# Side chains at the interface with a DUF2511 protein

The target was a DUF2511 domain-containing protein from Streptomycetaceae.

Target sequence: MAGHYDTDPRTVFKQEFTTWPFTVSSGRIRCALGKAVTFSANGQEYALNGLAKGQGYPEIDPIWRDDPNLGNGLKVDISEVLNAALAMCP

Starting minibinder sequence: VPRYYREYYDPRFRRLARALRGTVYVEDDVAGGWYLVELPDGSEQTENSRRRMFLLLQALVRRR

Co-folded model of the target and the binder:
Amino acid sequence: MAGHYDTDPRTVFKQEFTTWPFTVSSGRIRCALGKAVTFSANGQEYALNGLAKGQGYPEIDPIWRDDPNLGNGLKVDISEVLNAALAMCP
Amino acid sequence: VPRYYREYYDPRFRRLARALRGTVYVEDDVAGGWYLVELPDGSEQTENSRRRMFLLLQALVRRR
């Protein structure tokens, strides 16, 4: 559907991704205003990038998994989910 | 180069990124913008702050 720009949320599941960064197994990704992108789960919409954080969406820290291979409190990479959300932006 | 990011130059990052043969980016024109590193194999990793990106780069160098 060429030219269709839809900001409706899209449901995504852990099994769709090689690297899933969240403690929940599914949620909804959305392109908000100005390329701000979010991930929603359990009734909360979280920022997936700095632009969304600047618009007031909370950071993903409460649902962001620790990466045992990196250690030192470092988290699982979000790039794959982030890029999926950005692809929804017009 | 990632969409909506610009190459980020910081002496501390440059040395670590050079060791990894990678490039560090920060969100373009965004206050408090997030950071991303791209490695030679095409893989990417993101962090939500300069401090966390520095720690990530150190961890990646240590792992080599």

All structures and effects on binding described here came from computation rather than measurement.

## The binder's strands at positions 27 and 45

The first mutant, E27D, was a poorer predicted binder than the starting design. On the binder's second strand, Glu27 had rested against target Asn49 and hydrogen-bonded to the backbone of Gly50 and Leu51, where a target helix begins. Such helix ends offer free NH groups that suit a carboxylate. Aspartate keeps the charge but is one carbon shorter and may have fallen short, although the mutant's position on the target was too uncertain to tell.

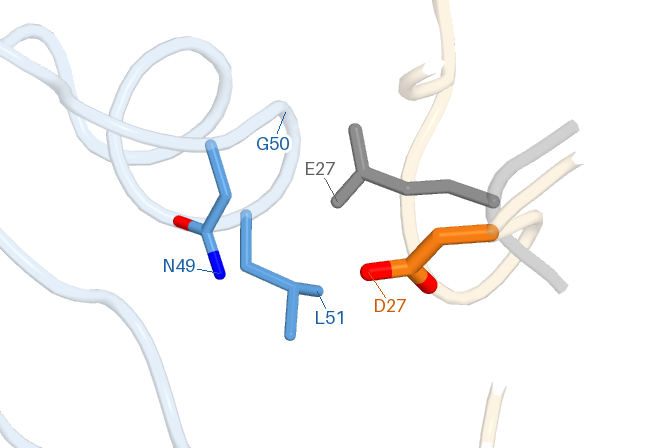
E27D beside target Asn49, Gly50 and Leu51, with the old side chain gray, the new one orange and the target's residues blue. Here and below, any dashes link polar atoms that lie close in one sampled model; a bond that most other predictions lack is treated as absent in the text.

E27Y was expected to hurt badly. It replaced the binder's carboxylate with a bulky, neutral ring, probably a poor partner for the same stretch of target backbone. No reliable arrangement of the complex emerged, so the tyrosine's contacts remained unknown.

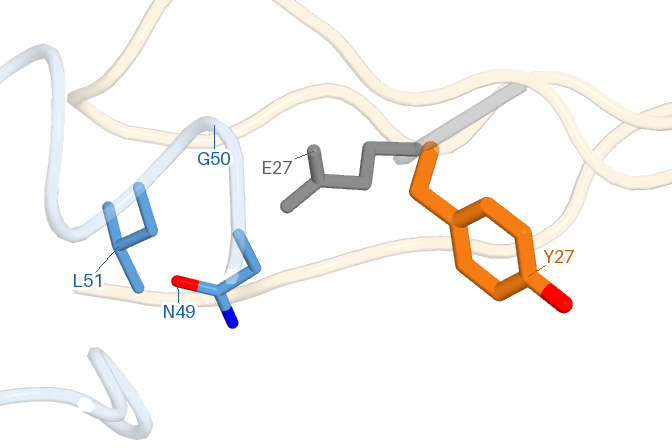
E27Y, laid onto the earlier design's pose, near target Asn49, Gly50 and Leu51.

With Q45L, the modelled interaction got weaker. Gln45, on the binder's fourth strand, had lain against target Asp77. Leucine is shorter, branched and nonpolar, and its shape may have fitted this surface poorly, but the mutant could not be placed with enough certainty to test that idea. The starting design remained the running best.

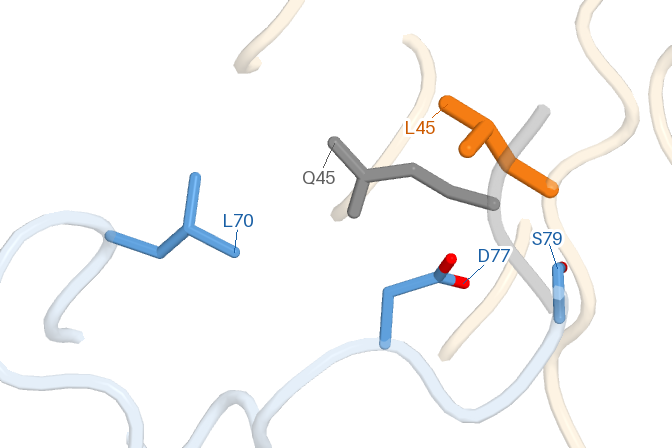
Q45L with target Leu70, Asp77 and Ser79.

## The binder's loops and fourth strand

Y9R+W34Y was predicted to be advantageous and became the running best. Binder loop position 9 made no lasting contact with the target before or after. In another loop, Trp34 had packed against target Leu48, Asn49 and Ile78. Tyr34 kept these partners, added Gly50 and Lys53, and hydrogen-bonded to the backbone of target Ala47.

Nearby, binder Thr46 traded packing for a hydrogen bond with target Ser79, while binder Arg3 and Gly32 formed hydrogen bonds to target Leu86 and Lys53, respectively. A slimmer ring at 34 may have seated better, but the changes came together and neither could take the credit alone.

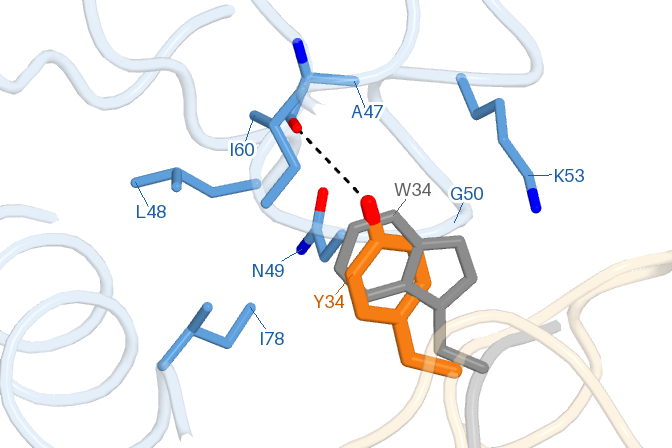
W34Y among target Ala47, Leu48, Asn49, Gly50, Lys53, Ile60 and Ile78.

Adding Q45W gave a better predicted binder, and this change was carried forward. Like the glutamine, binder Trp45 lay against target Asp77, but it also reached Leu70. Elsewhere, binder Tyr34 gained a hydrogen bond to target Glu59 and the backbone of binder Thr46 gained one to Ser79, while the recent bonds from Arg3 and Gly32 disappeared. Since leucine had fared poorly here, hydrophobicity alone was an unlikely explanation, and reach or shape probably mattered.

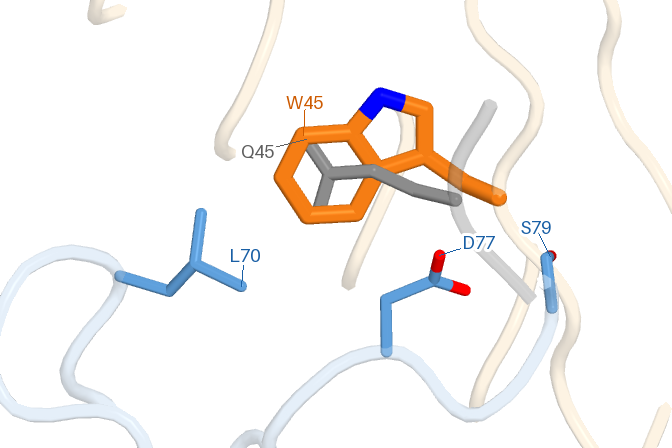
Q45W with target Leu70, Asp77 and Ser79.

The modelled interaction weakened with V30R. Val30, in a binder loop, had covered target Gly50 and Leu51, a patch suited to a compact nonpolar group. The long, charged arginine found no steady partner. Binder Asp29 moved against Leu51, but apparently did not make up for the loss.

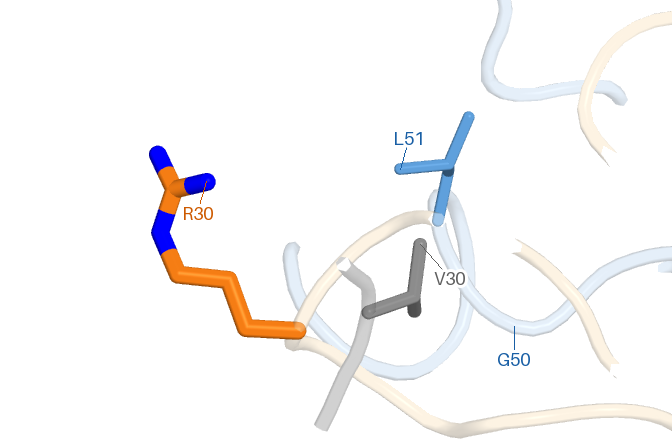
V30R beside target Gly50 and Leu51.

## Charged and polar residues around target Asp61, Trp64 and Asn83

R52A was predicted to be severely damaging. From the binder's second helix, Arg52 had formed a salt bridge with target Asp61. Alanine has neither the charge nor the length for that, and it only grazed target Leu74. The hydrogen bond from binder Tyr34 to target Glu59 also vanished, suggesting that the arginine helped hold the surrounding interface in place.

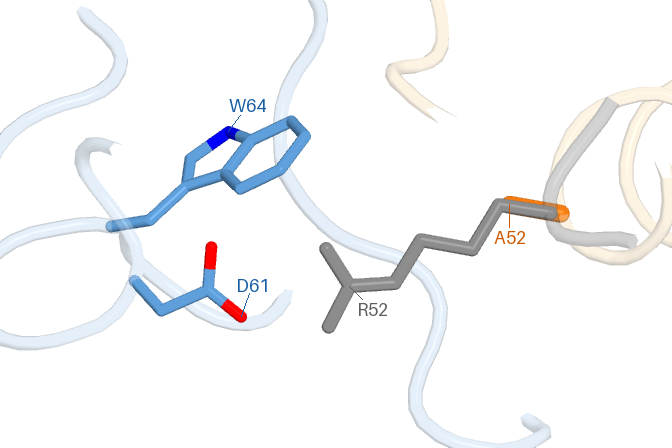
R52A near target Asp61 and Trp64.

E44R made a poorer predicted binder. Glu44, on the binder's fourth strand, had hydrogen-bonded to Asn83 in a target helix, whereas arginine merely brushed Asp77, Ser79 and Asn83. Binder Gly32 regained its backbone bond to target Lys53, but Tyr34 lost its packing on Ile78. The site seemed to prefer a hydrogen-bond acceptor, and a positive charge close to Asp77 was not enough to compensate.

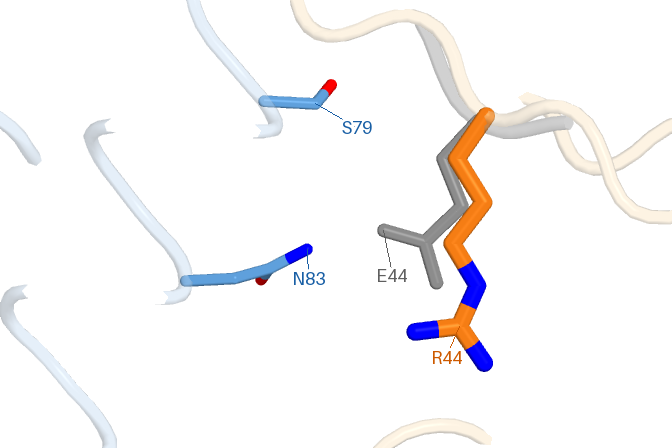
E44R near target Ser79 and Asn83.

Further along the same strand, E47R strengthened the modelled interaction and joined the running best. Binder Glu47 had made only faint contact with target Trp64 and Lys75. Arg47 packed against Trp64 and hydrogen-bonded to the backbone of Lys75. Binder Arg52 also settled onto Trp64, and binder Asn48 onto target Glu59.

Arginine's flat, positive tip can lie against an aromatic ring and donate hydrogen bonds to a backbone carbonyl, which plausibly explained the gain. The same charge reversal had thus gone opposite ways at 44 and 47, so local partners seemed to matter more than net charge.

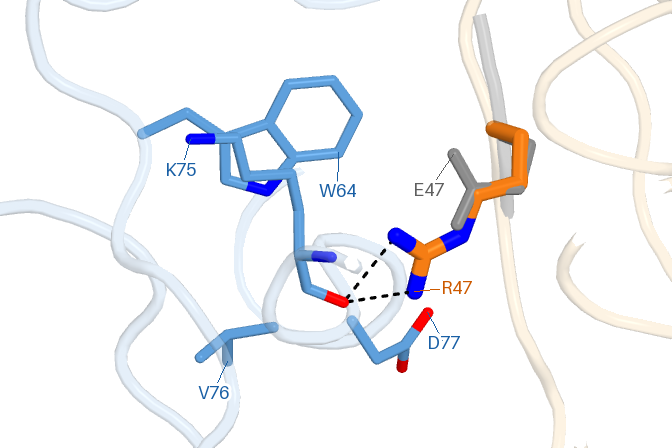
E47R with target Trp64, Lys75, Val76 and Asp77.

## The binder's second helix and second strand

L56V was predicted to be tolerated, without improving on the running best. Leu56, in the binder's second helix, had packed on target Leu70, and the shorter valine scarcely reached it. This nonpolar contact apparently contributed little, perhaps because binder Trp45 also covered Leu70.

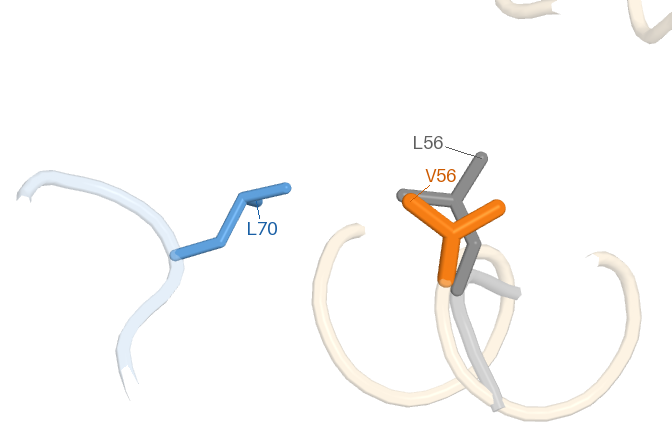
L56V beside target Leu70.

E27K made the modelled interaction much weaker. In the running best, binder Glu27 still touched target Asn49 and hydrogen-bonded to the backbone of Gly50. Lysine donates hydrogen bonds instead of accepting them, and a positive charge is generally unfavorable at the start of a helix. This reading stayed tentative because no dependable model of the complex was obtained.

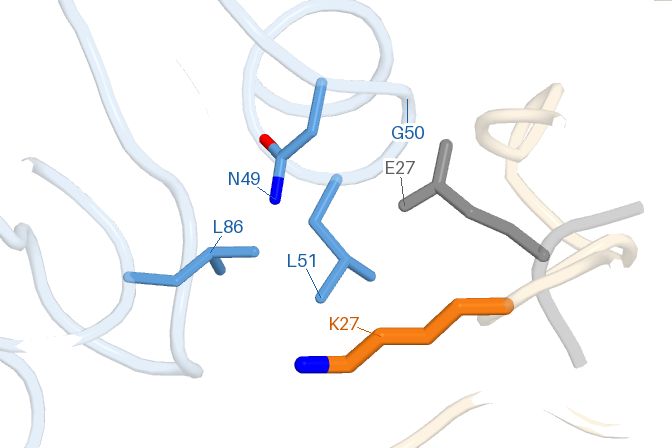
E27K near target Asn49, Gly50, Leu51 and Leu86.

L55K left predicted binding essentially unchanged and was not kept. Both leucine and lysine at this position in the binder's second helix only skimmed target Leu74. With little packing to lose, the position could presumably take a charge at no real cost.

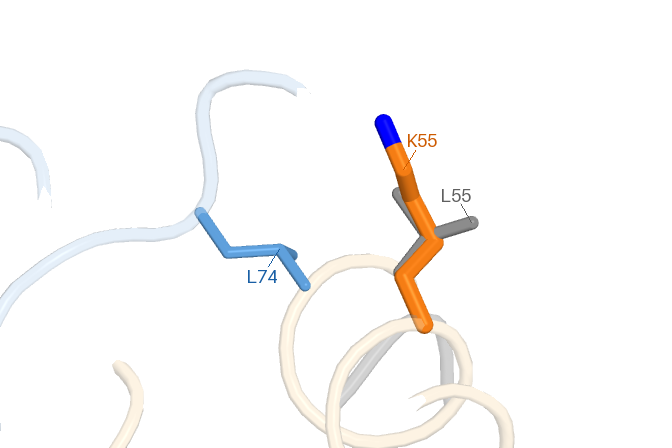
L55K beside target Leu74.

## The patch around target Leu48, Gly50 and Ile78

Y34F was expected neither to help nor to hurt, so the running best kept its tyrosine. Binder Phe34 still packed on target Leu48, Asn49, Gly50 and Ile78. It gave up the contact with Lys53 and, lacking a hydroxyl, the hydrogen bond to Glu59. Binder Asn48 also stopped packing on Glu59. That these losses mattered so little pointed to the ring as the useful part of the tyrosine.

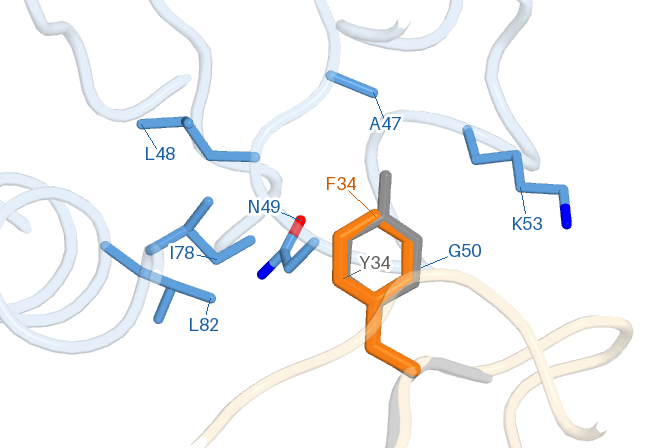
Y34F among target Ala47, Leu48, Asn49, Gly50, Lys53, Ile78 and Leu82.

The Y34Q mutant was a far poorer predicted binder. Binder Gln34 hydrogen-bonded to the backbone of target Leu48 and touched Asn49, but no longer reached Gly50, Lys53, Glu59 or Ile78. Binder Glu44 gained a backbone bond to target Ser79 and binder Thr46 met Leu82, yet neither rescued the design. Taken with the phenylalanine result, this suggested that a polar link could not replace broad aromatic packing.

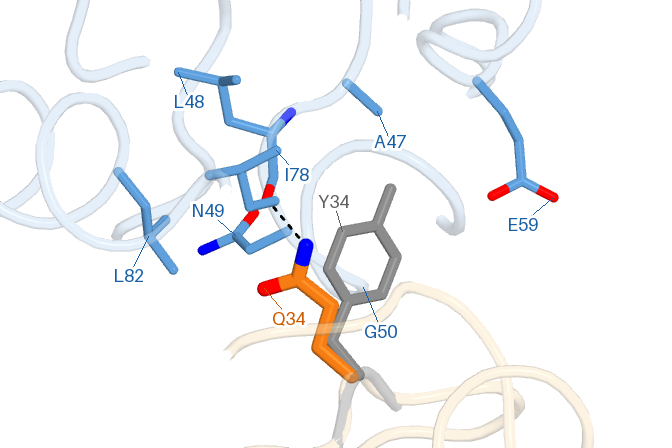
Y34Q with target Ala47, Leu48, Asn49, Gly50, Glu59, Ile78 and Leu82.

V30P+Y34Q was likewise predicted to be very damaging relative to the running best. Binder Gln34 made the same reduced contacts as before. Binder Pro30 lost the valine's hold on target Gly50 and Leu51, and binder Asp29 leaned against Leu51 instead. Because Y34Q alone had already caused a large drop, the proline's own effect was unclear, beyond its failure to repair the damage.

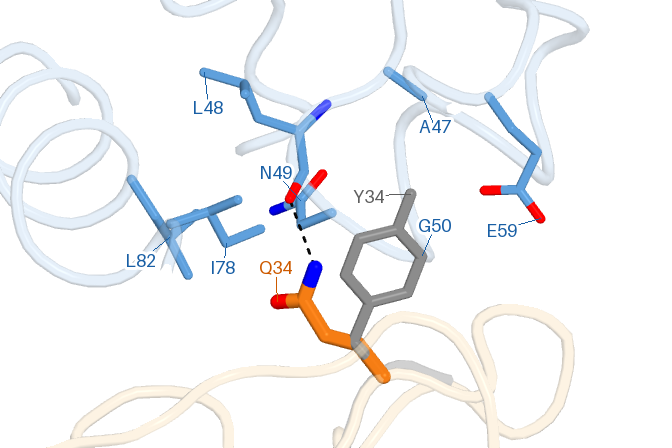
Y34Q in the double mutant, with target Ala47, Leu48, Asn49, Gly50, Glu59, Ile78 and Leu82.

E27R was expected to hurt greatly. Arginine, like lysine, could not stand in for binder Glu27 as an acceptor for the backbone of target Gly50, and again the binder's placement was unreliable. Shorter, aromatic and positive replacements had all fared worse, consistent with a need for both glutamate's charge and its length.

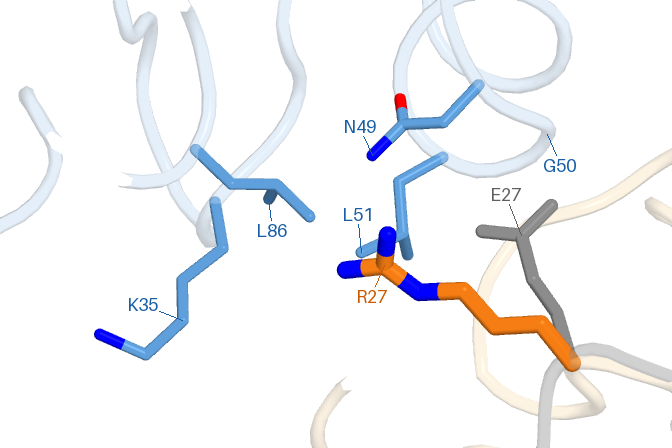
E27R, laid onto the earlier design's pose, near target Lys35, Asn49, Gly50, Leu51 and Leu86.

## The fourth strand along target Asp77 and Ser79

With W45M, the modelled interaction held about level, and the running best retained tryptophan. Binder Met45 stayed against target Asp77 but lost Leu70. Meanwhile, binder Arg47 formed a salt bridge with Asp77 and binder Glu44 a backbone hydrogen bond with Ser79, which may have offset that loss. Neither a ring nor the Leu70 contact was therefore essential at 45. Flexible methionine may have adapted where branched leucine could not, though the contacts did not settle this.

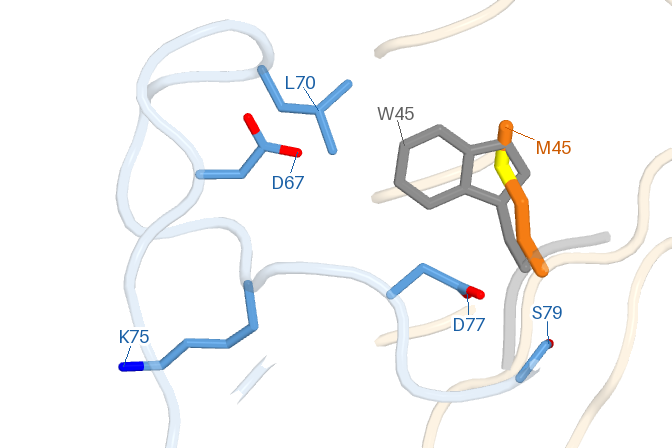
W45M with target Asp67, Leu70, Lys75, Asp77 and Ser79.

T46S+N48R produced a much weaker modelled interaction and was not carried forward. Binder Thr46 had hydrogen-bonded through its backbone to target Asp77 and Ser79, made a side-chain bond to Ser79, and packed on Ile78 and Ser79. Binder Asn48, in the following loop, had hydrogen-bonded to target Glu59 and Asp61 and rested on Trp64.

Serine lacks threonine's methyl group and favors strands less, while arginine may have been too large for the asparagine's site despite the nearby acids. The mutant had no trustworthy bound pose, and the loss could not be assigned to either change alone.

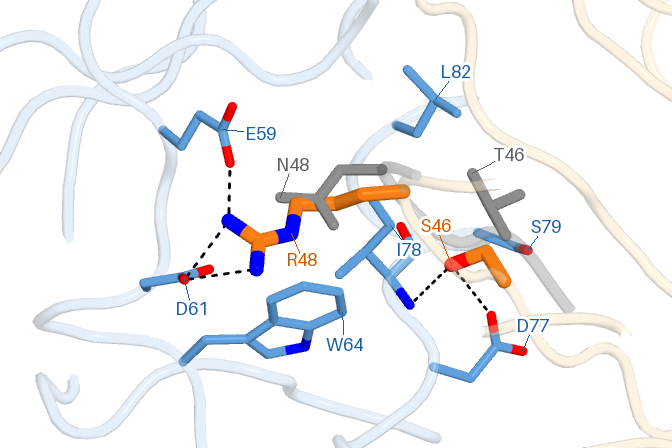
T46S+N48R with target Glu59, Asp61, Trp64, Asp77, Ile78, Ser79 and Leu82.

## What the target wanted from a binder

The best design overall carried Y9R+W34Y+Q45W+E47R. It was a far better predicted binder than the starting design, and its interface was modelled with confidence.

Final sequence: VPRYYREYRDPRFRRLARALRGTVYVEDDVAGGYYLVELPDGSEWTRNSRRRMFLLLQALVRRR

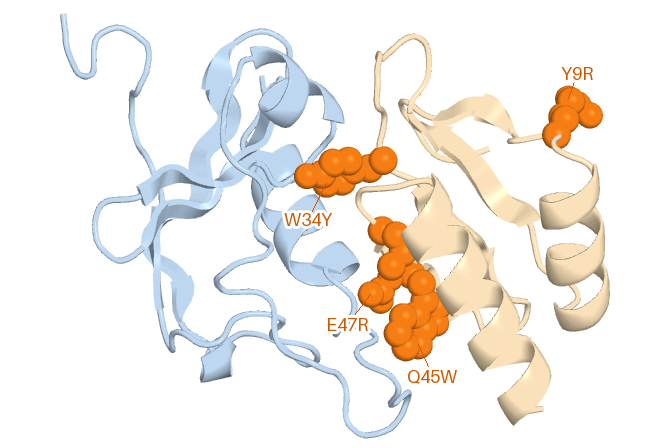
The whole final complex, with the target pale blue, the binder pale orange and the side chains that differ from the start as orange spheres.

The predictions favored glutamate at binder position 27, facing the target backbone at Gly50, and an aromatic ring at 34, either tyrosine or phenylalanine, over target Leu48, Asn49, Gly50 and Ile78. They also favored arginine at 52, paired with target Asp61, and at 47, against target Trp64 and the Lys75 backbone. Binder Val30 suited the Gly50 and Leu51 patch, Glu44 suited target Asn83, and tryptophan or methionine served at 45 beside target Asp77. Binder Thr46 and Asn48 looked worth preserving, although they were tested only together. Positions 55 and 56 accepted the replacements tried.

The models argued against shortening Glu27 or making it aromatic or positive, replacing the ring at 34 with glutamine, and truncating Arg52. They also disfavored leucine at 45 and arginine at 30 or 44. Positive charge was predicted to help where the target offered it a specific partner within reach.